The binder covered a mostly helical surface of a tetratricopeptide repeat protein from Pseudoalteromonas, where exposed leucines and aromatic rings lay among charged side chains. All structures and binding outcomes described here were computed, not measured.

Target: MARVGRLYAKSSGREYPQDFDKARYWLDKAIEQGNTSAFYYYAKLYENGTFGKKDPVKAFEYYHQGAEAGNMTAMYFVYEGYRDGKGVAADQEKAQHVLDECAEKGGSLCSDLKRVLGNLNRNQ

Starting nanobody, numbered sequentially rather than by an antibody scheme: QVQLQESGGGLVQAGGSLRLSCAASGSISSFDELGWYRQAPGKQRELVAVIFKRLIKYADSVKGRFTISRDNAKNTVYLQMDSLRPEDTAVYYCNAYRREPEPEDYWGQGTQVTVSS

Computed backbone of the complex, before any changes:
Amino acid sequence: MARVGRLYAKSSGREYPQDFDKARYWLDKAIEQGNTSAFYYYAKLYENGTFGKKDPVKAFEYYHQGAEAGNMTAMYFVYEGYRDGKGVAADQEKAQHVLDECAEKGGSLCSDLKRVLGNLNRNQ
Amino acid sequence: QVQLQESGGGLVQAGGSLRLSCAASGSISSFDELGWYRQAPGKQRELVAVIFKRLIKYADSVKGRFTISRDNAKNTVYLQMDSLRPEDTAVYYCNAYRREPEPEDYWGQGTQVTVSS
Repeated sequence: MARVGRLYAKSSGREYPQDFDKARYWLDKAIEQGNTSAFYYYAKLYENGTFGKKDPVKAFEYYHQGAEAGNMTAMYFVYEGYRDGKGVAADQEKAQHVLDECAEKGGSLCSDLKRVLGNLNRNQ
Repeated sequence: QVQLQESGGGLVQAGGSLRLSCAASGSISSFDELGWYRQAPGKQRELVAVIFKRLIKYADSVKGRFTISRDNAKNTVYLQMDSLRPEDTAVYYCNAYRREPEPEDYWGQGTQVTVSS
């Protein structure tokens, strides 16, 4: 369901001509059935302006819902939202908390970022 | 397998500028980390600039003077180095890392940057 919705949003070849109504339908159905990746895909579509105009507020809302449902990729983008003020007021304390929680819960992007930032600090 | 090739190094006077390029033999859009490291004689290799997903970060020693960028269409990463100082003299290495599907860590051969006083 979520993958089919993404295919319709991206116009993925002749089998999936672009259809935003079908994309929304299948993503909404995936969410109803507890597919946490659907939140991430929805967020990306709003963030990139696939439905027309970029909507960072809706993107952040979907990333946040994905994070609450245990999707660690979505949690990484919640971190970016608080860090950069994308779709939410910037908040460095919340960003740091989300990054730490994401890494603790096994989010590989979050753990990799903490390693990279540590490497920059060790050059001192 | 991806191969990385640096270019653009050379000799420059203090206060001058250089632009390093890192050409990849394949797509760079899938990498989580694209970075520039440098190693001066007798020193440990140090990270100077990185693109991590959409985040760009710099070592304190180069902030405001160096700019990392990428061109996915050309599969190339750049390091613009302005206001160069003798302490920037080093071999500069390009690095690309991705975790999925299996961790892959690629390095270029390095390009020499020499800044004369």

The binder's CDR2 lay across the target's Tyr76, Leu109, Leu113 and Val116, while salt bridges from all three CDRs flanked this patch. Each step modified the best design so far.

## Step 1: E33S

Taken on its own, E33S appeared to disfavor predicted binding strongly. The binder's Glu33, in CDR1, had paired with the target's Arg115 and rested against Val116, despite lying near the like-charged Asp112. Serine is neutral and probably too short for either contact, and the variant could not be placed reliably.

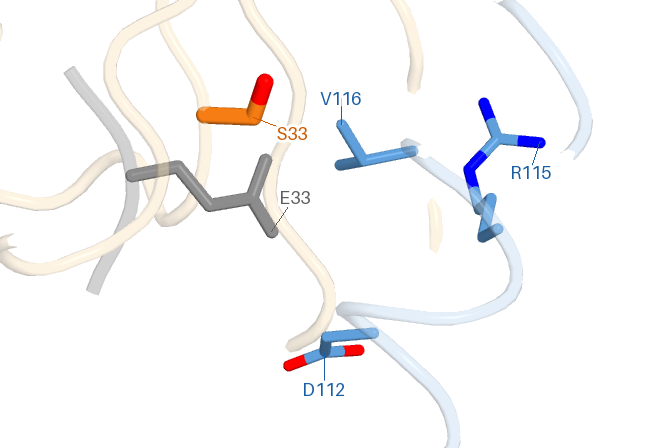
E33S beside the target's Asp112, Arg115 and Val116, with the old side chain gray, the new one orange and target residues blue. Here and below, any dashes link polar atoms that lie close in one sampled model; the description keeps to bonds found in a majority of the models.

## Step 2: R54Y

When R54Y was introduced, the predicted complex was far weaker, with no dependable pose. In CDR2, Arg54 had bridged the target's Glu47 and Glu80 and leaned on Phe77. Tyrosine might suit that ring, but offers the glutamates no charge.

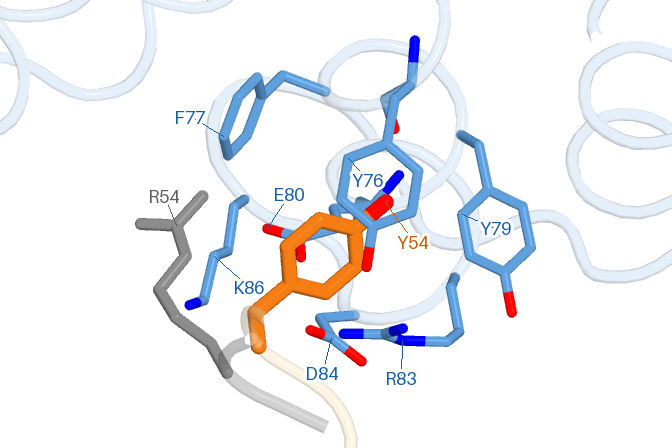
R54Y overlaid on the earlier pose, near the target's Phe77 and Glu80.

## Step 3: F52I and L55W

Edited by F52I and L55W, the binder was expected to bind much less strongly, and its position became uncertain. Its Phe52 had touched the target's Tyr76, Leu109, Asp112, Leu113 and Val116, and its Leu55 had met Arg83 and Leu113. Losing the central ring or crowding its neighbor could each explain this.

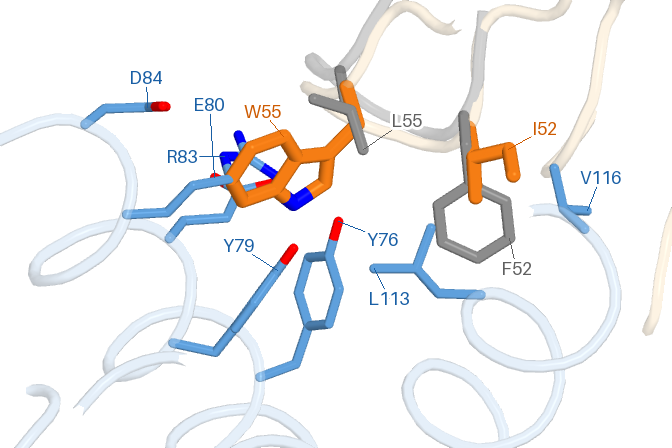
F52I and L55W overlaid on the earlier pose, by the target's Tyr76, Arg83 and Leu113.

## Step 4: R54F and L55Y

R54F with L55Y greatly weakened predicted binding and left no convincing arrangement. Phenylalanine could not replace Arg54's salt bridges, and tyrosine added bulk where Leu55 had met the target's Arg83 and Leu113. Their effects could not be separated.

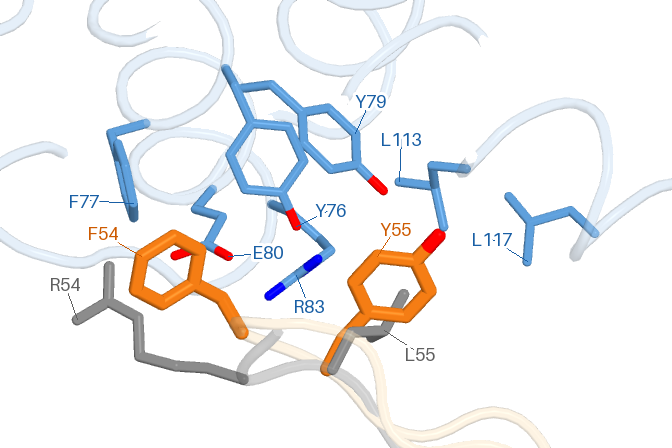
R54F and L55Y overlaid on the earlier pose, near the target's Phe77, Glu80 and Arg83.

## Step 5: Y97W

With Y97W installed, the nanobody proved a far inferior binder in the model, lacking a reliable pose. Its CDR3 Tyr97 had only grazed the target's Asp112 and Arg115, so lost contacts hardly explained this. Perhaps the larger ring disturbed the loop.

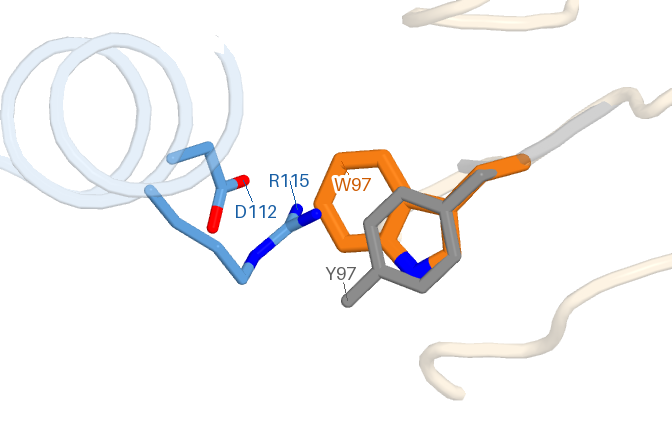
Y97W overlaid on the earlier pose, beside the target's Asp112 and Arg115.

## Step 6: E33Q and R54Y

What E33Q and R54Y did was reduce predicted binding sharply, leaving the complex ill-defined. Glutamine kept Glu33's length but not the charge facing the target's Arg115. Since R54Y alone had fared similarly, this said little about glutamine.

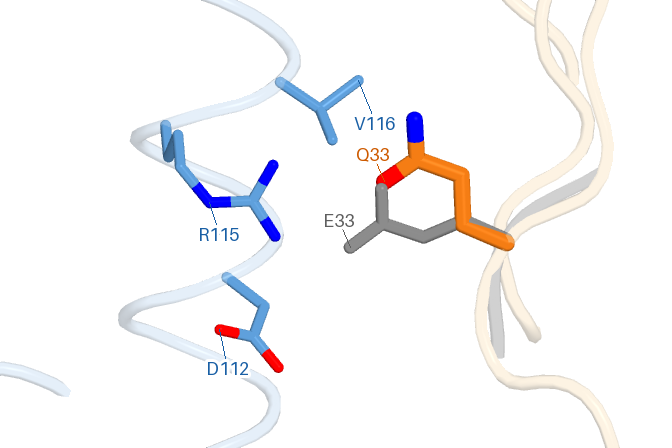
E33Q overlaid on the earlier pose, by the target's Asp112, Arg115 and Val116.

## Step 7: E102P

By itself, E102P appeared highly unfavorable for predicted binding, and no trustworthy pose emerged. The binder's Glu102 had made no lasting target contact, so the interface offered no explanation. Proline restricts the backbone and may have distorted CDR3.

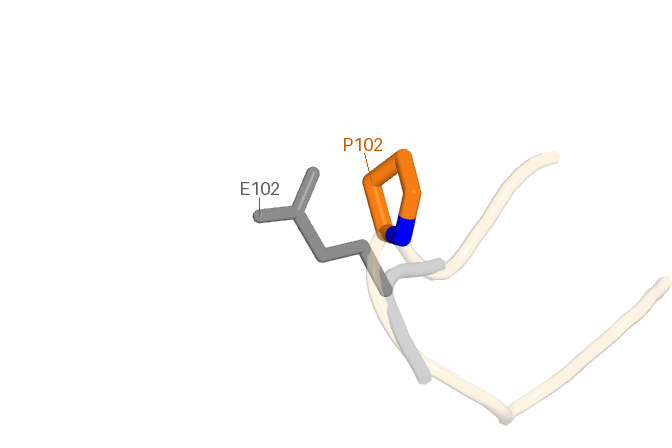
E102P overlaid on the earlier pose, with no target residue close enough to draw.

## Step 8: R54K

Once R54K was introduced, the modelled complex was much weaker and its geometry uncertain. Lysine kept the positive charge, which suggested that arginine's reach and broad guanidinium group were needed to engage the target's Glu47 and Glu80 together.

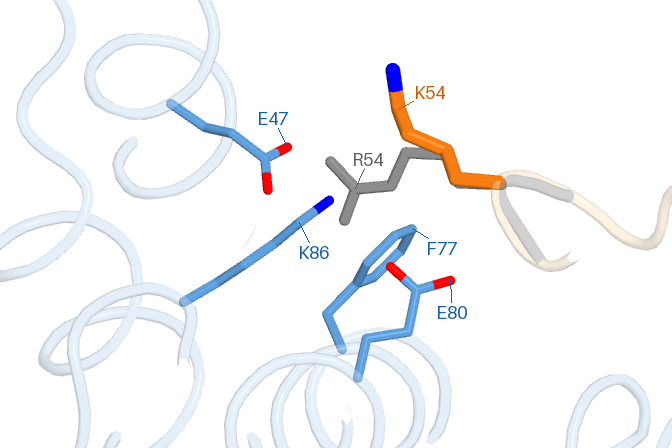
R54K overlaid on the earlier pose, among the target's Glu47, Phe77, Glu80 and Lys86.

## Step 9: D105Q

Carrying D105Q, the binder was predicted to bind more strongly, and this became the best design so far. Neither residue at this CDR3 position touched the target steadily. Removing a negative charge may have altered the loop or its electrostatics, but no contact accounted for the gain.

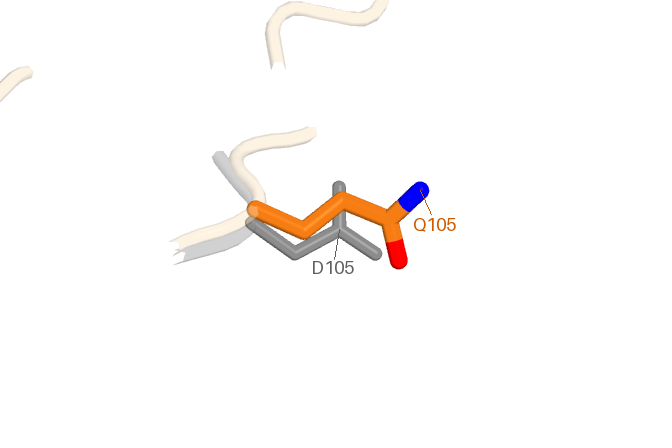
D105Q, with no target residue close enough to draw.

## Step 10: R99L

R99L severely weakened predicted binding, and the binder found no clear placement. Arg99, in CDR3, had lain against the target's Ser108 and formed a salt bridge with Asp112. Leucine probably left that carboxylate without its partner.

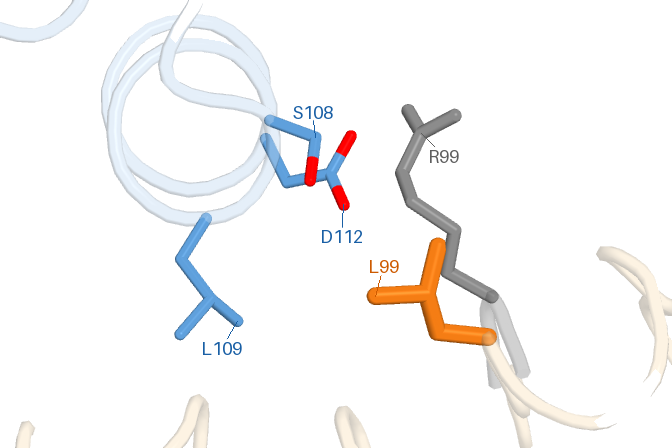
R99L overlaid on the earlier pose, near the target's Ser108, Leu109 and Asp112.

## Step 11: K57M and E102G

With K57M and E102G installed, the design proved a superior binder in the model, and both were carried forward. In CDR2, Lys57 had lain against the target's Leu117 and Leu120; Met57 met Leu113 and Leu120, plausibly suiting those leucines better without a charge. Gly102, like the glutamate, made no steady contact, and neither mutation could be credited alone.

Nearby, the binder's Lys53 traded the target's Tyr76 for Leu109, and Arg54 settled against Phe77 but approached the like-charged Lys44.

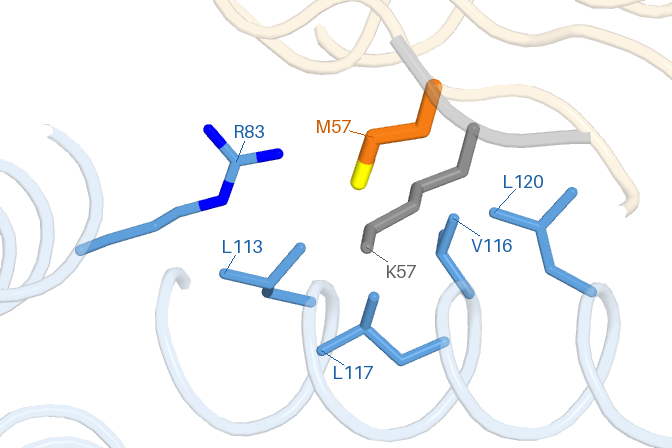
K57M beside the target's Leu113, Leu117 and Leu120.

## Step 12: E100G

What E100G did was leave predicted binding about as it was, so it was not kept. This CDR3 position made no steady contact either way. The binder's Tyr97 gained packing and a hydrogen bond with the target's Asp112, but its Asp32 also approached that carboxylate, perhaps offsetting the benefit.

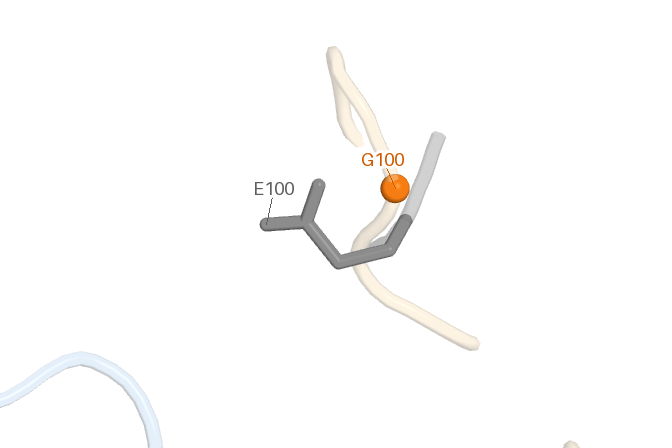
E100G, with no target residue close enough to draw.

## Step 13: E33N and L55M

Taken together, E33N and L55M appeared to disfavor predicted binding, and were dropped. Asn33 lost the salt bridge to the target's Arg115 and only brushed Val116. Met55 kept leucine's contacts with Glu80 and Leu113 and added Tyr76, Tyr79 and Arg83. In light of E33S, the missing salt bridge was the likelier cause, though methionine was never tested alone.

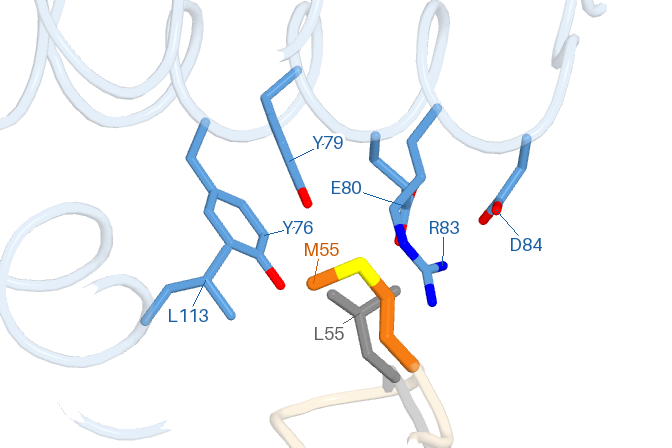
L55M among the target's Tyr76, Tyr79, Glu80, Arg83 and Leu113.

## Step 14: F52Y and R99Y

When F52Y and R99Y were introduced, the computed complex was far weaker, with no credible pose. Tyr52 brought a hydroxyl to a largely hydrophobic site, and Tyr99 could not form a salt bridge with the target's Asp112. Either might have been responsible.

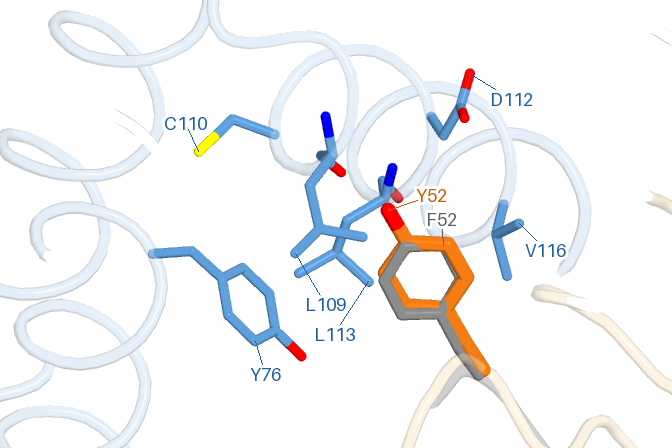
F52Y overlaid on the earlier pose, by the target's Tyr76, Leu109, Leu113 and Val116.

## Step 15: K53L

Edited by K53L, the binder was expected to bind more strongly, making this the best design so far. Lys53 had touched only the target's Leu109, whereas Leu53 reached Tyr76 as well. A nonpolar side chain presumably suited these hydrophobic neighbors better, even though the binder's Asp60 lost contact with the target's Gln124.

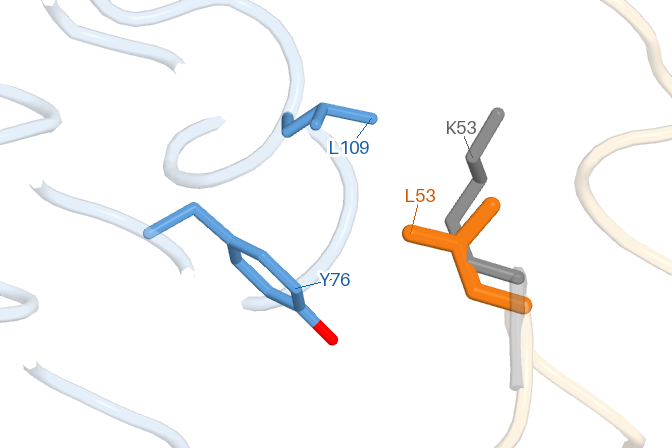
K53L beside the target's Tyr76 and Leu109.

## Step 16: L55I and R99I

L55I with R99I weakened predicted binding, and neither was kept. Ile55 still met the target's Glu80 and Arg83 but lost Leu113. Ile99 rested against Leu109 and Asp112, giving up arginine's salt bridge to Asp112 and hydrogen bond to Ser108. Both losses may have mattered, and a new hydrogen bond from the binder's Glu46 to the target's Asn123 did not compensate.

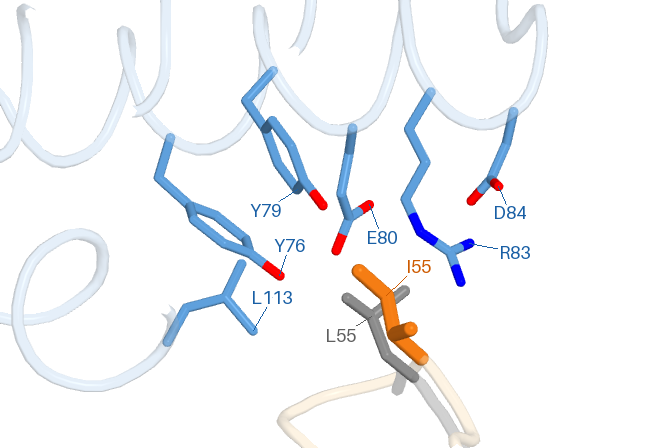
L55I near the target's Glu80, Arg83 and Leu113.

## What the target wanted

The best design overall came from step 15 and carried K53L, K57M, E102G and D105Q. Its predicted binding was far better than the starting nanobody's, with a confidently modelled interface.

Final design: QVQLQESGGGLVQAGGSLRLSCAASGSISSFDELGWYRQAPGKQRELVAVIFLRLIMYADSVKGRFTISRDNAKNTVYLQMDSLRPEDTAVYYCNAYRREPGPEQYWGQGTQVTVSS

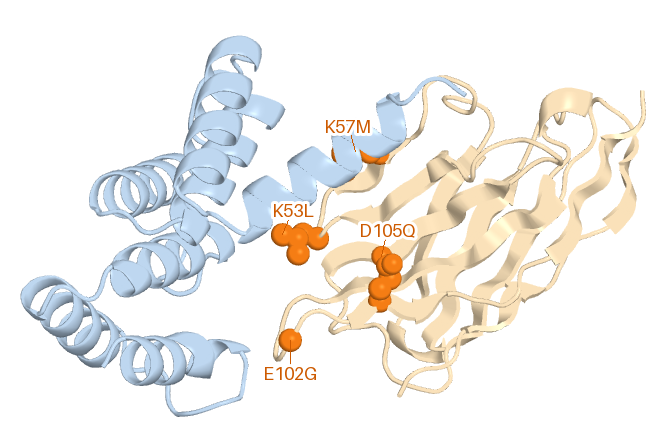
The final complex, with the target pale blue, the binder pale orange and side chains that differ from the start as orange spheres.

The predictions favored a hydrophobic center on the binder: Phe52 in the middle, Leu53 against the target's Tyr76 and Leu109, Leu55 reaching Leu113, and Met57 on Leu113 and Leu120. The binder's Leu47 and Val50, never varied, extended this surface over Leu120 and Val116.

Around it, they favored three charged binder residues: Glu33 for the target's Arg115, Arg54 for Glu47 and Glu80, and Arg99 for Asp112. Every variant that replaced one fared worse, even with lysine at 54. They also argued against tryptophan at 97, proline at 102 and, less certainly because the mutations came in pairs, replacing Phe52 or putting aromatic rings at 55. Away from the contacts, the best design had shed two acidic CDR3 residues, but removing Glu100 added nothing, so there was no general rule against negative charge.